# Designing a minibinder for the cryptic asc operon repressor

The target was the cryptic asc operon repressor from Enterobacteriaceae.

Target sequence: MKYGDSSMTRGYEACRELLEEGIAFTALFACNDDMALGASKALHQAGLRIPQDISLFGFDDAPSAKWLEPALSTVYLPIDSMITTAIDQAIRLASGEELEPIPPFTGTLVLRDSVTTGPFFQSDC

Starting binder: SLFSMTPLERVREISDAAVDRAEELRERGEDVYLVIIFANRKTGDRVAFIFDNPEGGVSPKEKLEAARQFVSDNYYLRVKFYRPAN

Here is the predicted structure of the unmutated complex.
Amino acid sequence: MKYGDSSMTRGYEACRELLEEGIAFTALFACNDDMALGASKALHQAGLRIPQDISLFGFDDAPSAKWLEPALSTVYLPIDSMITTAIDQAIRLASGEELEPIPPFTGTLVLRDSVTTGPFFQSDC
Amino acid sequence: SLFSMTPLERVREISDAAVDRAEELRERGEDVYLVIIFANRKTGDRVAFIFDNPEGGVSPKEKLEAARQFVSDNYYLRVKFYRPAN
Repeated sequence: MKYGDSSMTRGYEACRELLEEGIAFTALFACNDDMALGASKALHQAGLRIPQDISLFGFDDAPSAKWLEPALSTVYLPIDSMITTAIDQAIRLASGEELEPIPPFTGTLVLRDSVTTGPFFQSDC
Repeated sequence: SLFSMTPLERVREISDAAVDRAEELRERGEDVYLVIIFANRKTGDRVAFIFDNPEGGVSPKEKLEAARQFVSDNYYLRVKFYRPAN
């Protein structure tokens, strides 16, 4: 299943269905920036303002995120480091090594214009 | 503590199971996406997460774990599975 059912289309449909069900939310995290773009269309069509009514986040910090209106807040993950770690683990497992658990990679919040400031972002931990 | 699971640890367990269930459905040929709603018991804030099953790169569980760093311990979950419209 490829671009006929794109991440943008799926983000739009998911958000529209949440809104139609009357599920209240103050923030939406889409699992990638394309889904966030689709969700933003659904929010706009419902008359909701970003970020004033709904804060919107994506993931990956794709190059397009900064060009959206409002510019998209997102989470950056260190993809290169994650891939390198996965390859190293696969090689070591194939050679019979027992591995210790690796801690999860941390994400970096990239705040732009799609999110309001407030108590949600006051947590230091 | 060593003897109890924090609310966030419980939320992680449930949300990881939801991701596993979505993957099981997809392996059976069902075209689904997952919505997880974290609701803050103290503030009433609700954060909706919407996931697709990407073909590669960072898994949904890894993205969810990274996002949890920005969610307080006072959340509980509501999970929904959606199928695309025909």

Every structure and binding effect described here was predicted by computer, and none was measured.

## The second strand and its neighbours

The first candidate combined D31N, R46V and A48Y, and gave a large predicted loss. Originally, binder Asp31 formed a salt bridge with target Arg10, while binder Arg46 and Ala48 paired their backbones with the target strand around Ala27. The candidate had no reliable pose. Tyrosine may have crowded that pairing, but no change could be blamed individually.

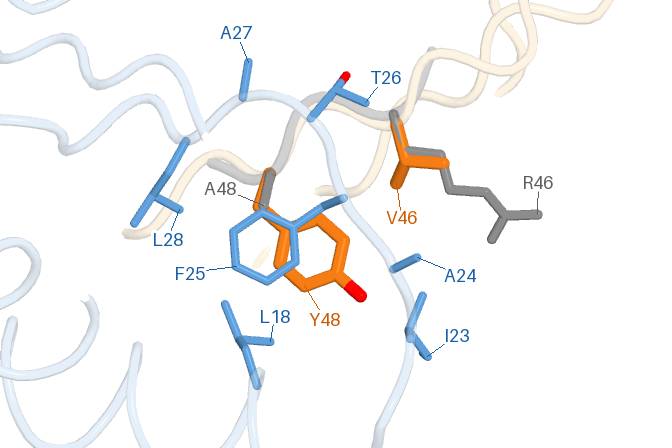
A48Y and R46V near target Leu18 and Ile23 through Leu28, with old side chains gray, new ones orange and target residues blue. The close-ups each come from a single predicted structure, whose polar contacts are dashed; a bond that most other predictions lack is treated as absent in the text.

R46K, A67V and K80R together were predicted to improve binding. Binder Lys46 kept a backbone hydrogen bond to target Thr26, Val67 lay against target Phe29 and Phe59 as alanine had, and Arg80 preserved the salt bridge to target Glu21. Binder Phe49 also reached target Phe59. Fuller hydrophobic packing may have outweighed the contacts lost elsewhere. This became the baseline.

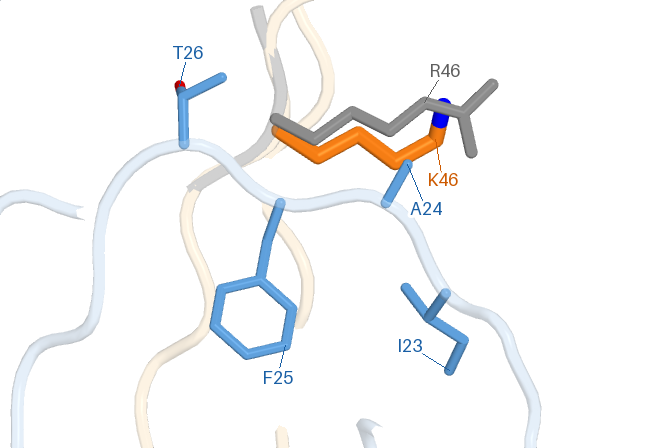
R46K beside target Ile23, Ala24, Phe25 and Thr26.

A large predicted loss followed from Y33L, A48W and K63F, with no dependable pose. In the baseline, binder Tyr33 touched target Ala14, and binder Lys63 bonded to the target's Cys31 backbone and Asp60 side chain. Phenylalanine can make neither bond, and tryptophan at 48 again put bulk into the paired strand. Either could have contributed.

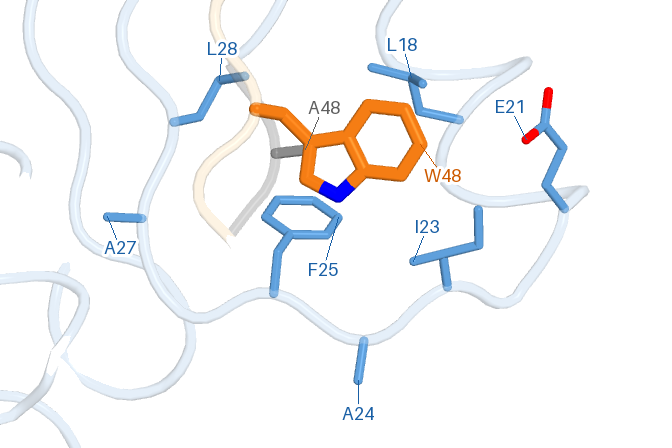
A48W near target Leu18, Ile23, Phe25 and Leu28.

## The second helix

N53A, E62D and F70W left predicted binding about the same, so the baseline stayed. Binder residue 53 lost touch with target Met1, while Asp62 still met target Met82. Binder Trp70 kept target Leu109 and exchanged Phe121 for Val75. The larger ring seemed to be accommodated, with no net benefit in this combination.

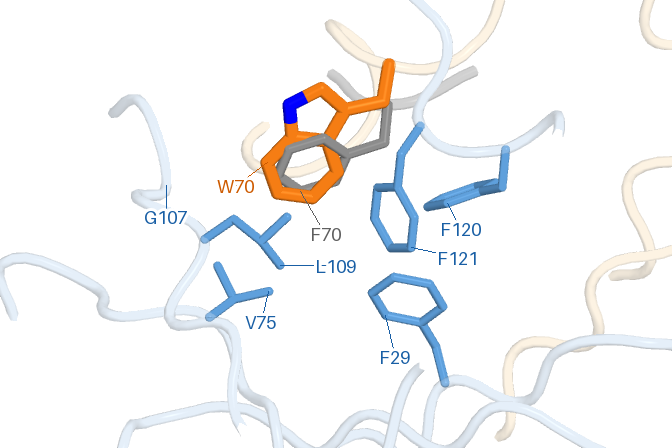
F70W among target Phe29, Val75, Leu109 and Phe121.

Next, K63P, E65Y and Q69E were predicted to impair binding severely. Binder Glu65 had rested on target Pro104, and Gln69 had only grazed target Thr106. No trustworthy pose emerged. Proline removed the charge that binder Lys63 offered target Asp60 and may also have distorted the helix.

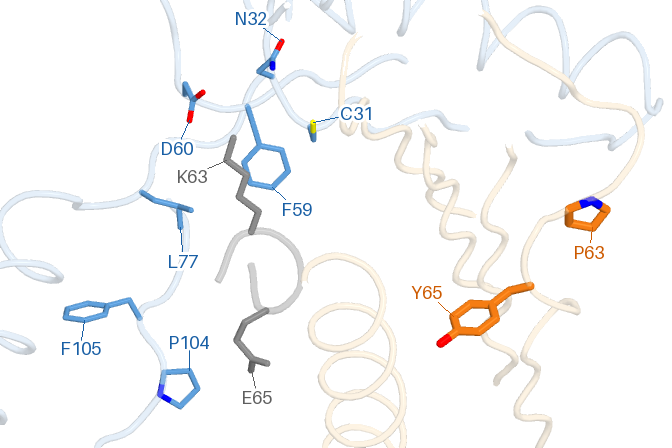
K63P and E65Y laid onto the earlier design's pose, near target Cys31, Phe59, Asp60 and Pro104.

## From Arg10 to the target's strand edge

D31V, Y33W and A48M brought a predicted loss. Binder Val31 gave up the salt bridge to target Arg10, although Trp33 now leaned on that arginine. Binder Met48 preserved the backbone pairing and reached target Leu18, Ile23 and Leu28. A flexible side chain could therefore fit at 48, but the added packing did not make up for whatever the combination cost.

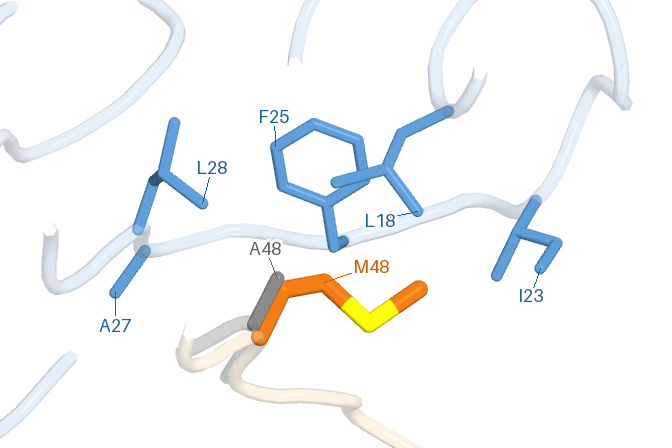
A48M among target Leu18, Ile23, Phe25 and Leu28.

D45E alone produced a predicted gain. Binder Asp45 had scarcely reached target Thr26. Glutamate hydrogen-bonded to Thr26 and to the backbone of target Phe120, and packed against Thr26 and Pro119. With the charge unchanged, the extra methylene probably supplied the necessary reach. The change joined the baseline.

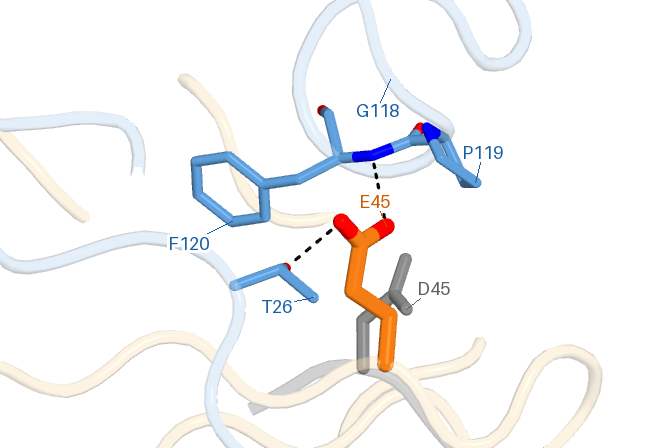
D45E beside target Thr26, Pro119 and Phe120.

D31N by itself made essentially no difference to predicted binding. The binder's salt bridge to target Arg10 became a hydrogen bond, suggesting that a neutral polar partner sufficed. It also made this change an unlikely cause of the first candidate's loss. The baseline kept Asp31.

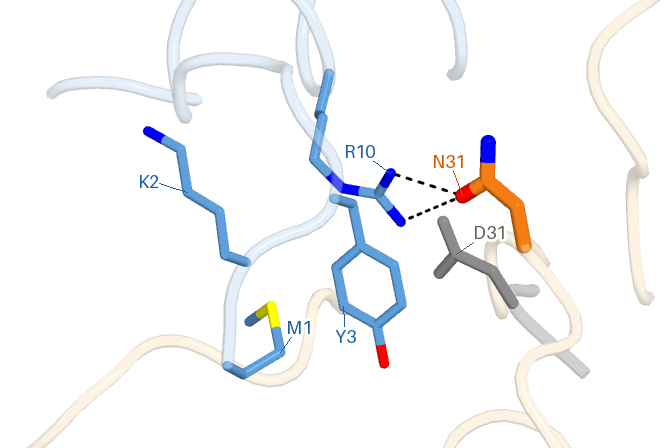
D31N near target Met1, Lys2, Tyr3 and Arg10.

With K46V, A48D and V79P came a large predicted loss, and no convincing pose. Binder Lys46 and Ala48 had both lain against target Phe25, whereas binder Val79 had no stable contact. Aspartate at 48 would bury a charge among hydrophobic side chains, and proline at 79 could disrupt the binder's own sheet.

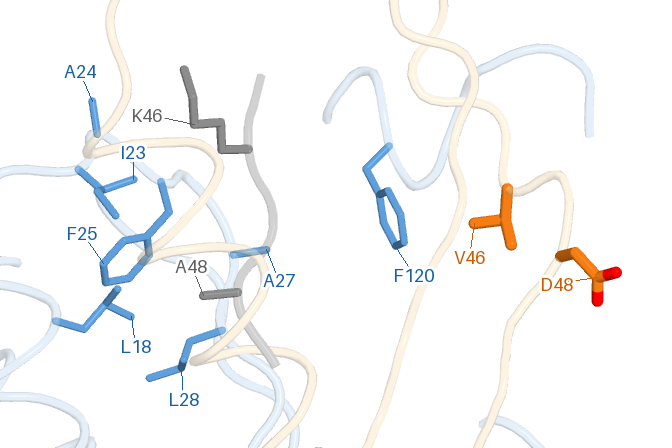
K46V and A48D laid onto the earlier design's pose, near target Leu18, Ile23, Phe25 and Leu28.

## The face of the binder's sheet

Y33K, F49Y and F70L were predicted to impair binding sharply. Binder Tyr33 had covered target Arg10, Glu13 and Ala14. Binder Phe49 had met target Phe29, Cys31 and Phe59, and Phe70 had met target Leu109 and Phe120. With no reliable pose, the cause remained open: a positive charge near Arg10, a buried hydroxyl and a lost aromatic ring were all plausible.

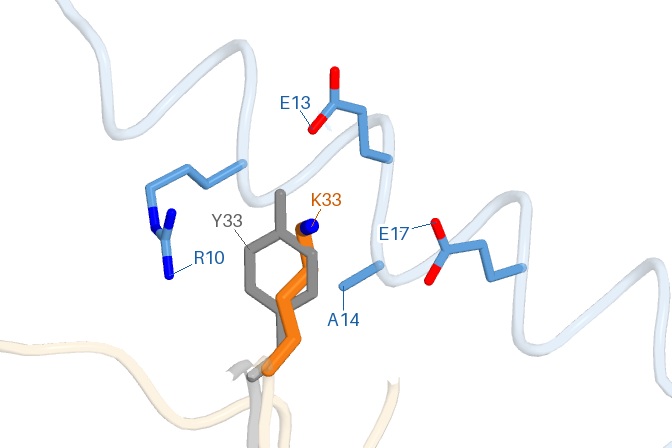
Y33K beside target Arg10, Glu13, Ala14 and Glu17.

The combination of V32I, Y33V, A48D and Y82L gave a large predicted loss. Binder Val32 had only brushed target Arg10, but the tyrosines at 33 and 82 had hydrogen-bonded to target Glu13 and Glu21, respectively. Their replacements could not, and Asp48 again brought charge toward a hydrophobic patch. No credible pose remained to separate these effects.

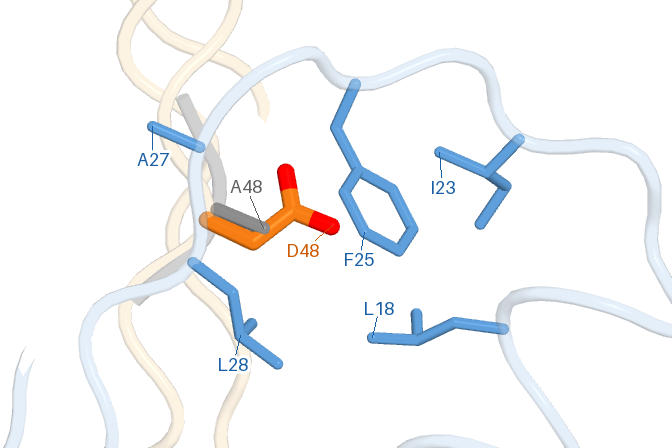
A48D near target Leu18, Ile23, Phe25 and Leu28.

On its own, K46V was predicted to impair binding. Binder Val46 kept the contacts with target Phe25 and Thr26 and added others with Ala24 and Ala27. Elsewhere, however, binder Glu45 lost its hydrogen bond to target Thr26, and binder Phe49 and Phe70 lost target Phe59 and Phe120, despite some new packing. The branched side chain may have shifted how the strand sat. This loss was smaller than when A48D and V79P accompanied it.

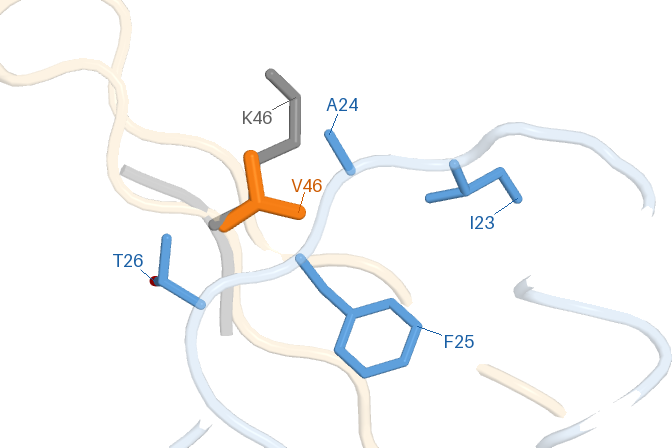
K46V beside target Ile23, Ala24, Phe25 and Thr26.

Y33V, F51A and Y82I yielded a predicted gain and became the baseline. Binder Val33 packed against target Arg10, Ala14 and Met35, Ala51 against target Cys31, and Ile82 against target Ala14 and Glu17. Both tyrosine hydrogen bonds disappeared, while binder Asp52 gained bonds to target Ser7 and Asn32. Smaller side chains may have let the surfaces settle together. Y33V was thus tolerable, which strengthened suspicion of Asp48 in the earlier combination.

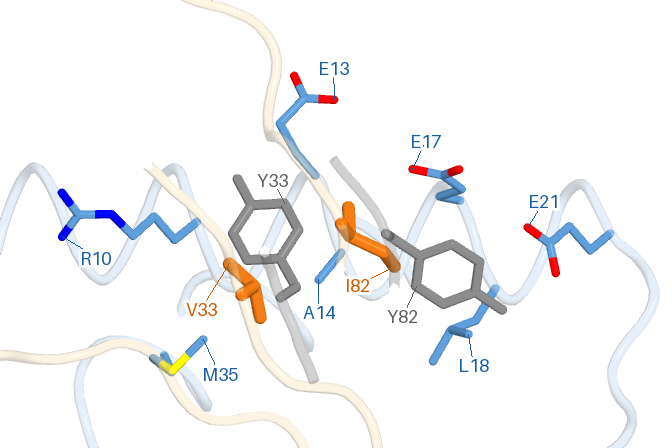
Y82I and Y33V near target Arg10, Ala14, Glu17, Glu21 and Met35.

## Along the paired strand

K46V, A48D and P84M led to a large predicted loss. Binder Pro84 had touched target Glu13, and residues 46 and 48 had paired with the target strand. Once more, a candidate carrying Asp48 had no dependable pose, consistent with the cost of burying a carboxylate.

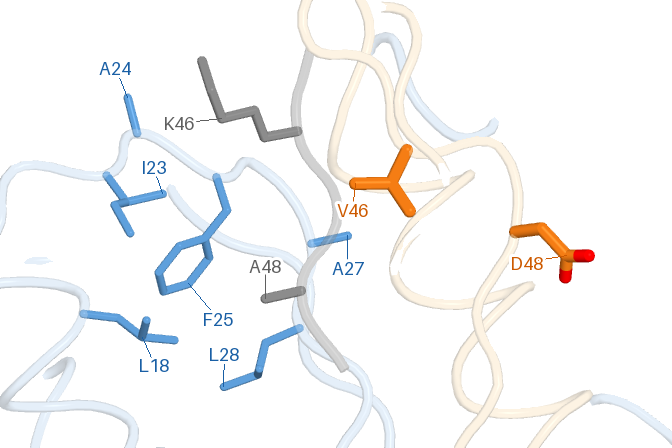
K46V and A48D laid onto the earlier design's pose, near target Leu18, Ile23, Phe25 and Ala27.

E45S, V47F, V58M and E62R were predicted to improve binding, and all were carried forward. Binder Ser45 surrendered the glutamate's hydrogen bonds. Met58 and Arg62 both lost target Met82, with Met58 still on target Leu77 and Arg62 only skimming it. Binder Phe47 met the same target residues as valine had: Ala27, Phe29 and Phe120. Its ring may have filled that aromatic patch better, although the contacts did not clearly explain the gain.

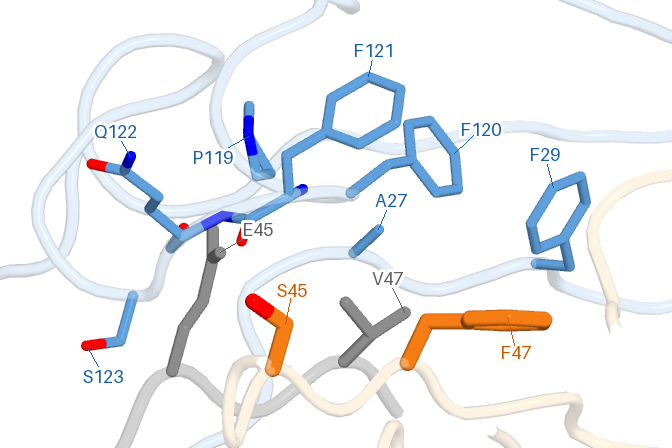
V47F and E45S near target Ala27, Phe29, Pro119, Phe120 and Gln122.

S45E, K46V and A48D produced a large predicted loss. Binder Ser45 had made only glancing contact with target Pro119 and Gln122, while Lys46 and Ala48 maintained the strand pairing. Restoring the once helpful glutamate did not secure a reliable pose, and Asp48 remained the likeliest obstacle.

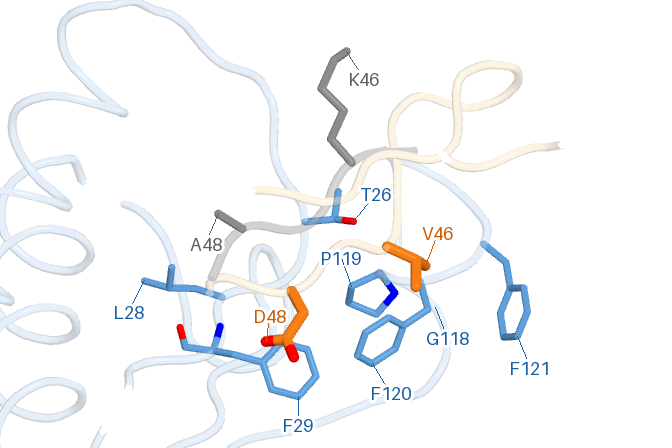
K46V and A48D laid onto the earlier design's pose, near target Thr26, Leu28, Phe29 and Phe120.

## The whole interface

The best design was the baseline completed by E45S, V47F, V58M and E62R. It showed a large predicted gain over the start, with a confidently modelled interface.

Final binder: SLFSMTPLERVREISDAAVDRAEELRERGEDVVLVIIFANRKTGSKFAFIADNPEGGMSPKRKLEAVRQFVSDNYYLRVRFIRPAN

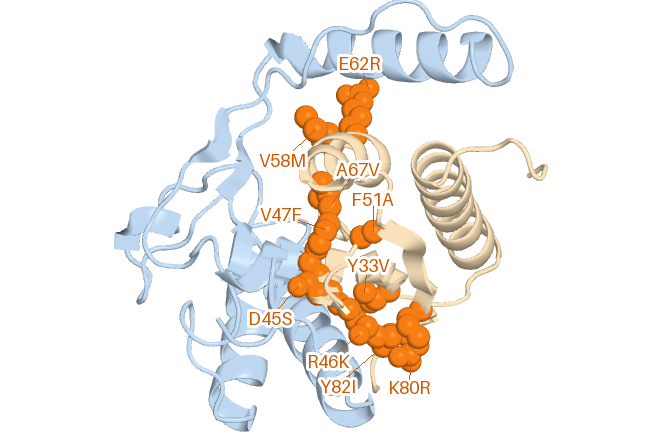
The final complex, with the target pale blue, the binder pale orange and side chains that differ from the start as orange spheres.

The predictions favored a binder that paired backbone to backbone with the target, through binder residues 46, 48 and 50 and target Thr26, Ala27, Phe29 and Cys31. Lysine was preferred over valine at 46. Alanine was the safest choice at 48, where every bulky or charged replacement accompanied a predicted loss, though none was tested alone.

Around that strand, the favored side chains were hydrophobic. Binder Phe47, Phe49, Val67 and Phe70 gathered on target Phe29, with Phe59 and Phe120 alongside. Binder Val33, Val35, Ile50 and Ile82 covered the target helix from Arg10 to Leu18, where the tyrosines proved dispensable.

Polar partners completed the modelled interface: binder Asp31 and Asp52 for target Arg10, binder Arg80 for target Glu21, and binder Lys63 for target Asp60. Asparagine also served at 31, and glutamate beat aspartate at 45 without being essential. The predictions argued for avoiding charge or bulk at 48 and, more tentatively, for avoiding both replacement of Lys63 and new prolines in the binder's helix or sheet.